The target was the mannitol-specific IIB component of the PTS system from Actinomycetes.

Target sequence: MSNTINGSDVRKVVIACDAGMGSSALLKTQLAQSLKPYGVTVEHTAVNAIPIDADVVVTQAGLAGRARKSAPDTPVVTFQMFLGDPAFTKLEAAIRDGADIDG

Starting minibinder sequence: SGFEAEQMRLFREILEVAAAAEPGAEAEFRRIEQRSIDLFRREVGPNPRAERLYRMVLRRDYEGARRNPGVDLEAAMREHLQFLIDLERMVRNQ

Folding the sequences together gives this model.
């Protein structure tokens, strides 16, 4: 079963990455800017080090299994593309509108 | 592709220059960075936004590798390859 959180309850989004390289840092910067109006912080970390206080985990689709093992009680949102994936817009909209995030 | 293979070779070189941290590393990074950008421009076409994003990523990777030279190279290469594919796709879909 997937985990669920209401977007209005989200305070911390964690991007889980393989190596935490520049592309992950770029994604963090872009997502943090888009979520800043809603008081949501964004961090990036290795997929094996997801902090327990993460409200939503964002990760590349190929890492989803590892992310779910590492954070079994936290919704996991996946993306395919570092740039322009609709998952990022959908996540922002759910946070903005107070919609449920299933992951 | 040969374009992607060459870009990945340049990226590995950037990580190596950062990890070695010899005098002149910054100048060497800038030369490799420019080669990466020139290759991208040649293969994909001029695109100032894509070039800015690529420079930002390469700079962050260079600086990150200088701070933490023990980066998992295989994981770094996989992540960068996916970014490169996504950057190319972004430009071609505009």
């Amino acid at each position: 079963m997937s985990n669920t959180i209401n977007g209005s309850d989200v305070r911390k989004v964690v991007i889980a990455c393989d190596a935490g390289m520049g592309s992950s840092a770029l994604l963090k910067t872009q997502l943090a800017q888009s979520l800043k109006p809603y008081g949501v912080t964004v961090e990036h970390t290795a997929v094996n080090a997801i902090p327990i206080d993460a409200d939503v985990v964002v990760t590349q689709a190929g890492l989803a299994g590892r992310a779910r093992k590492s954070a079994p009680d936290t919704p996991v949102v996946t993306f395919q593309m570092f740039l322009g994936d609709p998952a990022f817009t959908k996540l922002e909209a759910a946070i903005r509108d107070g919609a449920d995030i299933d992951g | 592709s040969g374009f992607e293979a060459e870009q990945m070779r340049l990226f590995r070189e950037i990580l190596e220059v950062a990890a070695a941290a010899e005098p002149g590393a910054e100048a060497e990074f800038r030369r490799i960075e420019q080669r990466s950008i020139d290759l991208f421009r040649r293969e994909v076409g001029p695109n100032p936004r894509a070039e800015r994003l690529y420079r930002m990523v390469l700079r962050r990777d260079y600086e990150g590798a200088r701070r933490n030279p023990g980066v998992d190279l295989e994981a770094a290469m996989r992540e960068h390859l996916q970014f490169l594919i996504d950057l190319e796709r972004m430009v071609r879909n505009q």

All structures and effects described here came from a predictive model rather than measurement, and real binding may differ.

## Step 1: M90Y

The first replacement, M90Y, was in binder helix 4, where methionine only grazed target L83. Predicted affinity fell. Tyrosine packed against L83, while binder Q82 and D86 gained packing on target Q60 and F82, respectively, and binder E79 lost its contact with F82. The added contacts evidently did not make a better fit, and the starting design remained the parent.

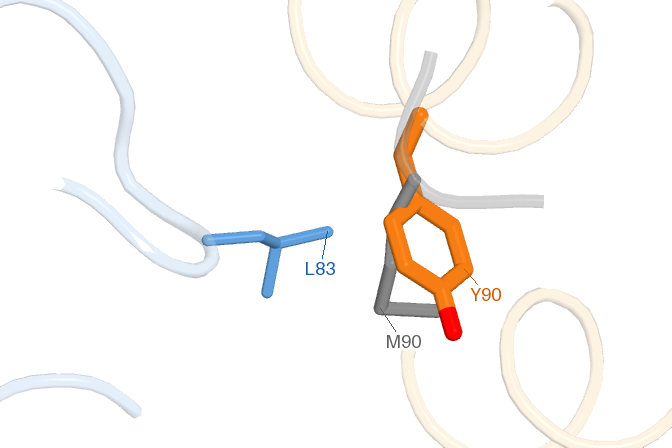
M90Y beside target L83, with the old side chain gray, the new one orange and the target residue blue. Only one of the repeated predictions is pictured each time, with dashes for its possible hydrogen bonds; the text follows the consensus of the predictions, so the two can differ.

## Step 2: L10Y

L10Y changed a leucine in binder helix 1 that had no lasting contact with the target. Predicted affinity stayed about level. Tyrosine did not engage the target either, and new packing between binder R89 and target M81 brought no evident benefit. The parent was kept.

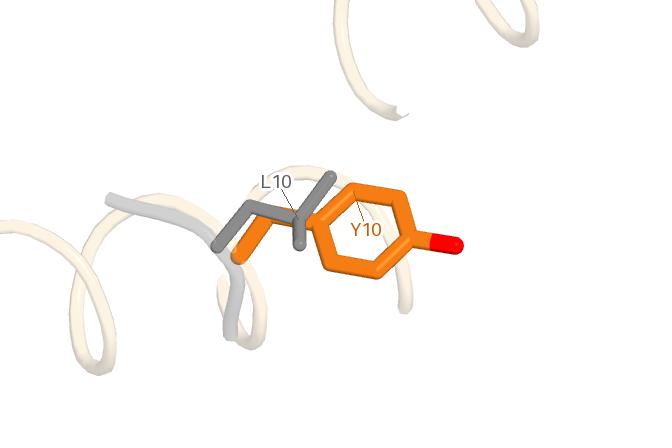
L10Y, with no target residue near enough to show.

## Step 3: V57S

In binder helix 3, V57 rested against target G22, S23 and L26. With V57S, the modelled interaction got weaker. Serine only brushed G22 and S23 and no longer reached L26, suggesting that this patch needed valine's nonpolar bulk. Valine stayed.

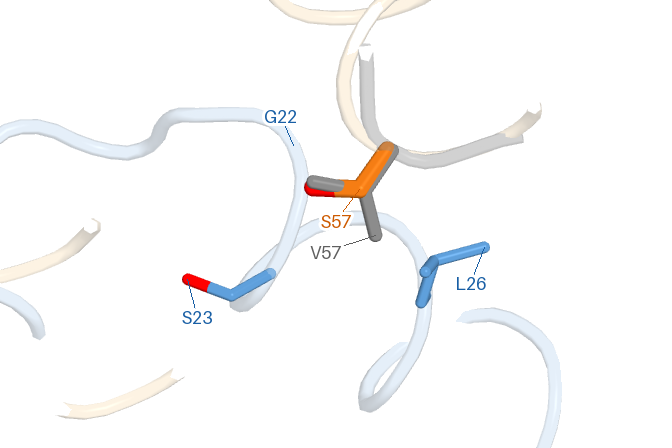
V57S with target G22, S23 and L26.

## Step 4: E79L

E79L replaced a glutamate in binder helix 4 that hydrogen-bonded to the target backbone at A19, G20, M21 and S24 and to the S23 and S24 side chains. It also packed against target M21 and F82. Predicted affinity fell sharply, and the binder could no longer be placed reliably. A carboxylate can accept hydrogen bonds from backbone amides and hydroxyls, whereas leucine cannot, so the replacement probably removed a central anchor. It was discarded.

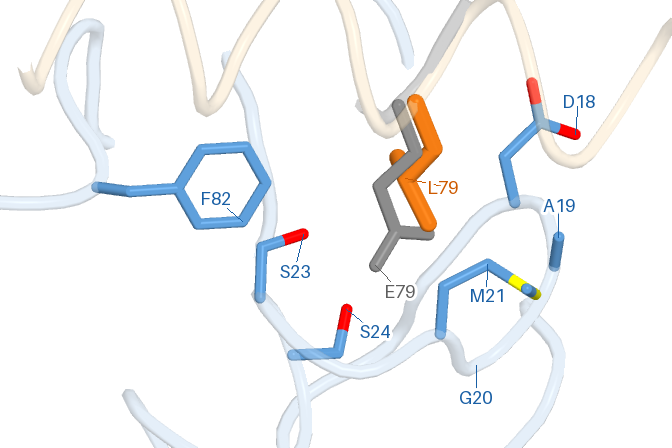
E79L laid onto the parent's pose, with target D18 to M21, S23, S24 and F82.

## Step 5: D61Y

D61, in binder helix 3, lay against target M21 and hydrogen-bonded to the backbone of target G22. D61Y weakened the modelled interaction and was dropped. No dependable binding arrangement emerged, but the ring may have been too large to sit so near the target backbone.

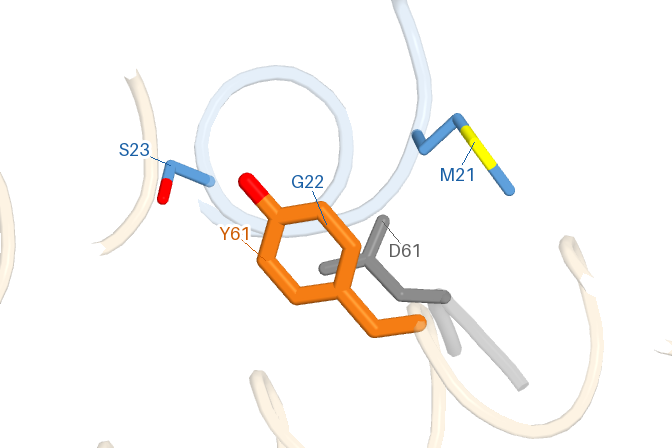
D61Y with target M21, G22 and S23.

## Step 6: D61E

D61E kept the charge of the binder residue that met target M21 and G22 but lengthened it by one carbon. Predicted affinity fell, and the binder's placement was again uncertain. Charge alone was apparently not enough, and side-chain length probably mattered for the backbone hydrogen bond. The parent was unchanged.

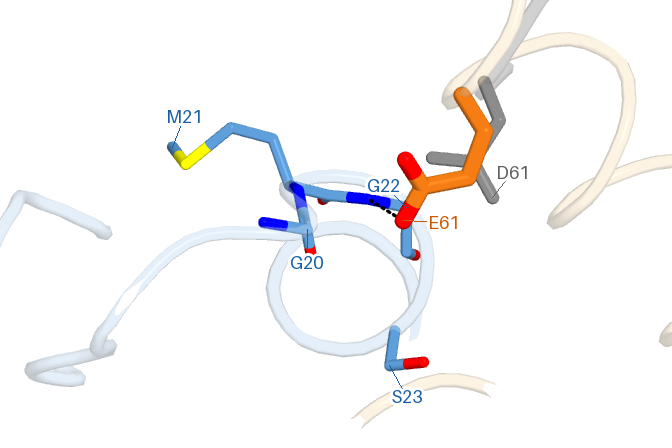
D61E with target G20 to S23.

## Step 7: R60E and D61A

R60E and D61A were made together in binder helix 3, where R60 had leaned on target A25 and D61 had engaged target M21 and G22. The modelled interaction became much weaker, with no trustworthy pose, and neither was retained. Alanine's side chain cannot hydrogen-bond, and glutamate reversed the charge at position 60. Either or both could have been responsible.

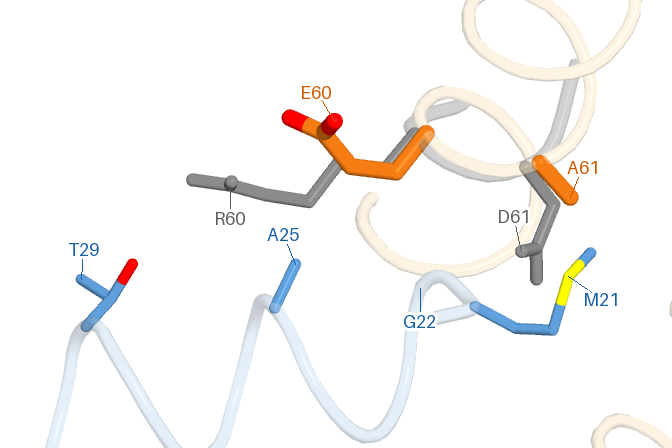
R60E and D61A laid onto the parent's pose, with target M21, G22, A25 and T29.

## Step 8: M56L

M56L altered a methionine in binder helix 3 that lightly touched target L26. There was little change in predicted affinity. Leucine made no persistent target contact, so the original touch probably contributed little. The parent kept its methionine.

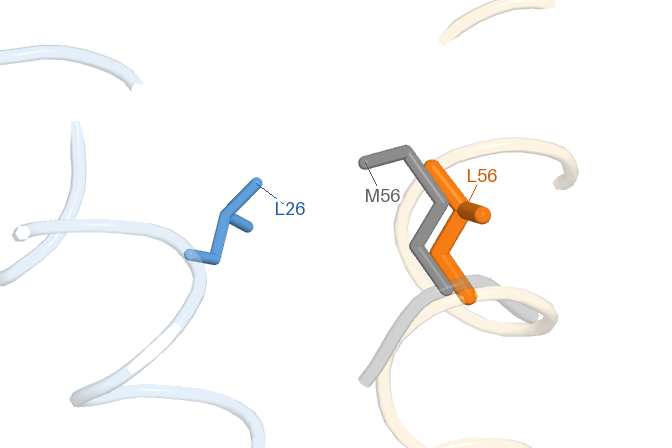
M56L near target L26.

## Step 9: L15V

In binder helix 1, L15V shortened a leucine that just reached target M21. Predicted affinity rose, and this variant became the parent. Valine itself had no stable target contact, but binder R78 now packed against target D18. A small adjustment among the binder's helices might have been responsible, though the contacts did not establish this.

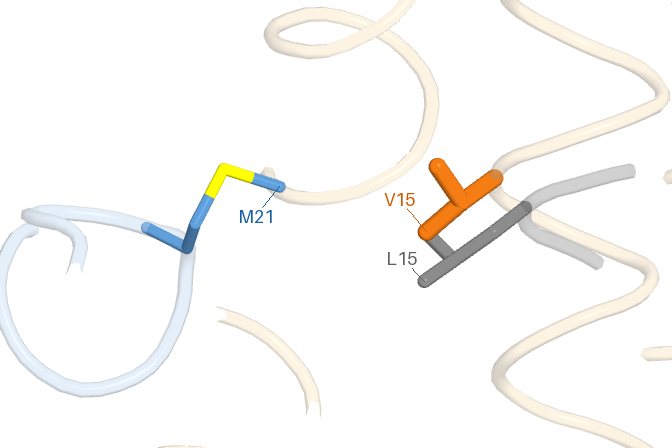
L15V near target M21.

## Step 10: M90Y

M90Y was tried on the parent carrying V15, where binder M90 still only skimmed target L83. The modelled interaction got weaker again. Tyrosine packed against L83, but binder L87 lost its hold on that residue, and binder R78 lost its packing on target D18. As in step 1, the ring seemed to gain contact at the expense of other positions, and it was rejected.

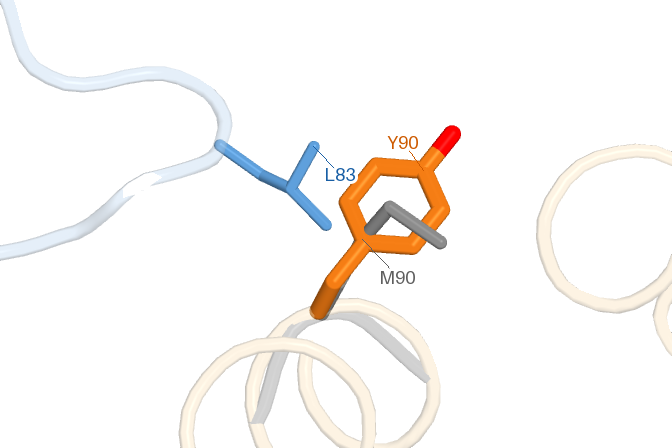
M90Y next to target L83.

## Step 11: R78N

R78, in binder helix 4, packed against target D18 and formed a salt bridge with it, while lying near the like charge of target R66. With R78N, predicted affinity fell. The shorter, neutral asparagine held no target contact, suggesting that the attraction to D18 had outweighed any repulsion from R66. Arginine was retained.

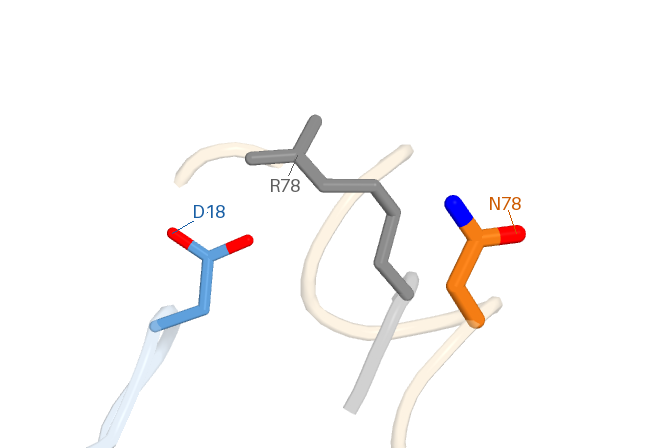
R78N with target D18.

## Step 12: A75I

A75I enlarged an alanine in binder helix 4 that sat against target D18 and A19. The result was a weaker modelled interaction, so alanine stayed. Isoleucine kept only the D18 contact. Binder R78 stopped packing on D18, and binder E79 lost both its packing and its backbone hydrogen bond with target M21. The branched side chain probably crowded the loop that E79 gripped.

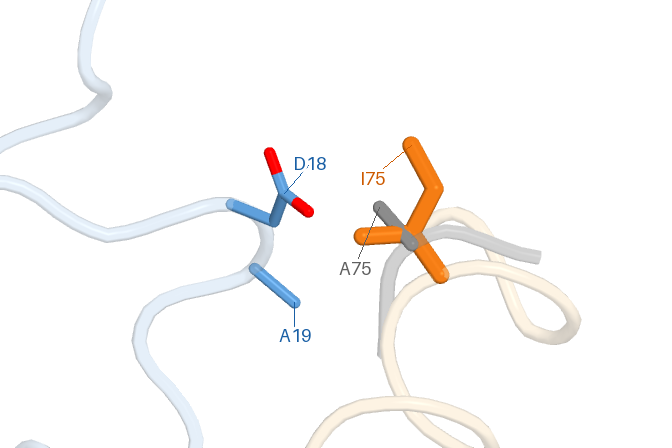
A75I with target D18 and A19.

## Step 13: Q82Y

Q82Y replaced a glutamine in binder helix 4 that lay against target F82. Predicted affinity dropped steeply, and the replacement was set aside. Tyrosine still packed on F82 and also reached target Q60, so the contacts did not explain the loss.

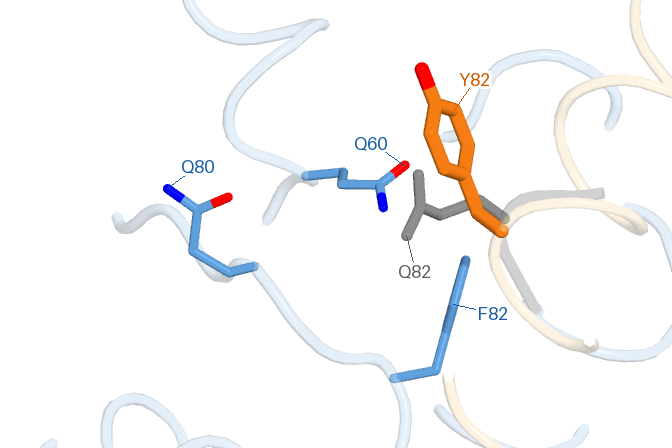
Q82Y with target Q60, Q80 and F82.

## Step 14: L53I and R89A

This step paired L53I in binder helix 3 with R89A in helix 4. L53 had packed against target L26 and L83, while R89 had only grazed target M81. The modelled interaction weakened, and both were dropped. Isoleucine merely brushed L26, and alanine had no lasting target contact. Binder R78 also lost its packing on target D18, and binder E79 its bond to the target S24 backbone. Poorer hydrophobic fit at position 53 was a plausible cause, but neither replacement was tested alone.

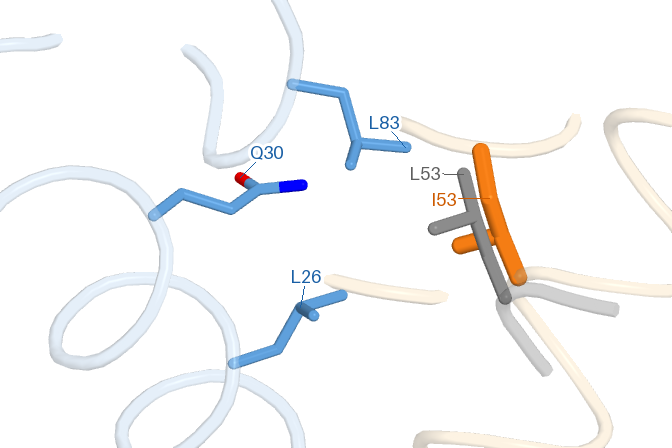
L53I with target L26, Q30 and L83.

## Step 15: R60F and D61S

R60F and D61S were combined in binder helix 3. In this parent, R60 hydrogen-bonded to target T29 and the backbone of target A25, while D61 touched target M21 and bonded to the G22 backbone. Predicted affinity rose, and both replacements joined the parent.

F60 packed across target G22, A25 and L26, and S61 kept the G22 hydrogen bond without the M21 contact. Binder M56 gained packing on L26, although binder R78 lost its packing on target D18. The ring probably suited this nonpolar helix surface, while serine was both short and able to hydrogen-bond, unlike the earlier replacements at 61. Their separate contributions remained unknown.

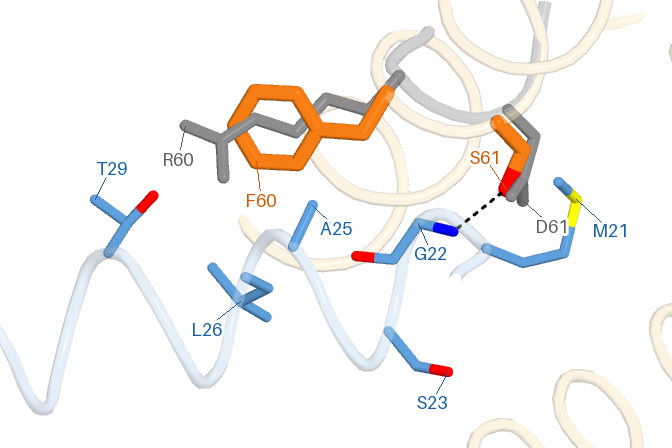
R60F and D61S with target M21, G22, S23, A25, L26 and T29.

## Step 16: R59E

R59E reversed the charge of a residue in binder helix 3 that had no sustained target contact. The modelled interaction got stronger, and the replacement was kept. Glutamate did not engage the target either, and binder E79 lost its packing on target F82. The contacts offered no explanation, though longer-range electrostatics may have contributed.

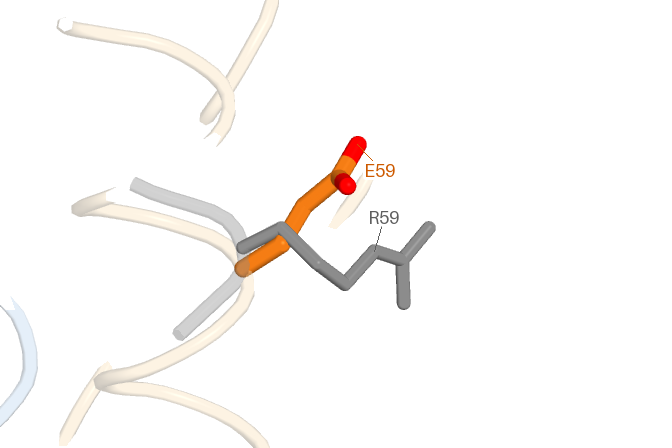
R59E, with no target residue close enough to draw.

## What the predictions favored

The best design carried L15V, R59E, R60F and D61S. Its predicted affinity was far above that of the start, and its interface was modelled with confidence.

Final sequence: SGFEAEQMRLFREIVEVAAAAEPGAEAEFRRIEQRSIDLFRREVGPNPRAERLYRMVLEFSYEGARRNPGVDLEAAMREHLQFLIDLERMVRNQ

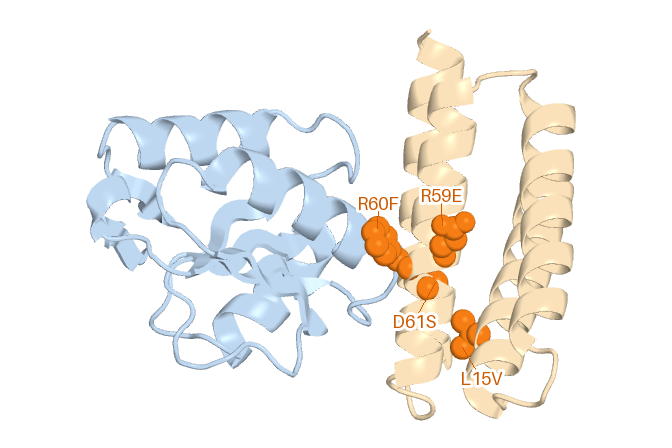
The final complex, with the target pale blue, the binder pale orange and the side chains changed from the start as orange spheres.

The predictions favored a polar anchor surrounded by closely fitted packing. In binder helix 4, this meant glutamate at 79 to hydrogen-bond with the target's A19 to S24 stretch, arginine at 78 to pair with target D18, and a small alanine at 75. Binder Q82, F83, D86, L87 and M90 covered target M81 to L83, with D86 bonding to the F82 backbone.

In binder helix 3, the predictions favored nonpolar L53, V57 and F60 against the target's G22 to L26 surface, with F60 accompanied by a short hydrogen-bonding residue at 61. Away from direct contact, they preferred valine at 15 and glutamate at 59. They disfavored removing the binder's charges at 78 or 79, putting a small polar residue at 57, and introducing the larger side chains tried at 61, 75, 82 and 90, even where these made new contacts.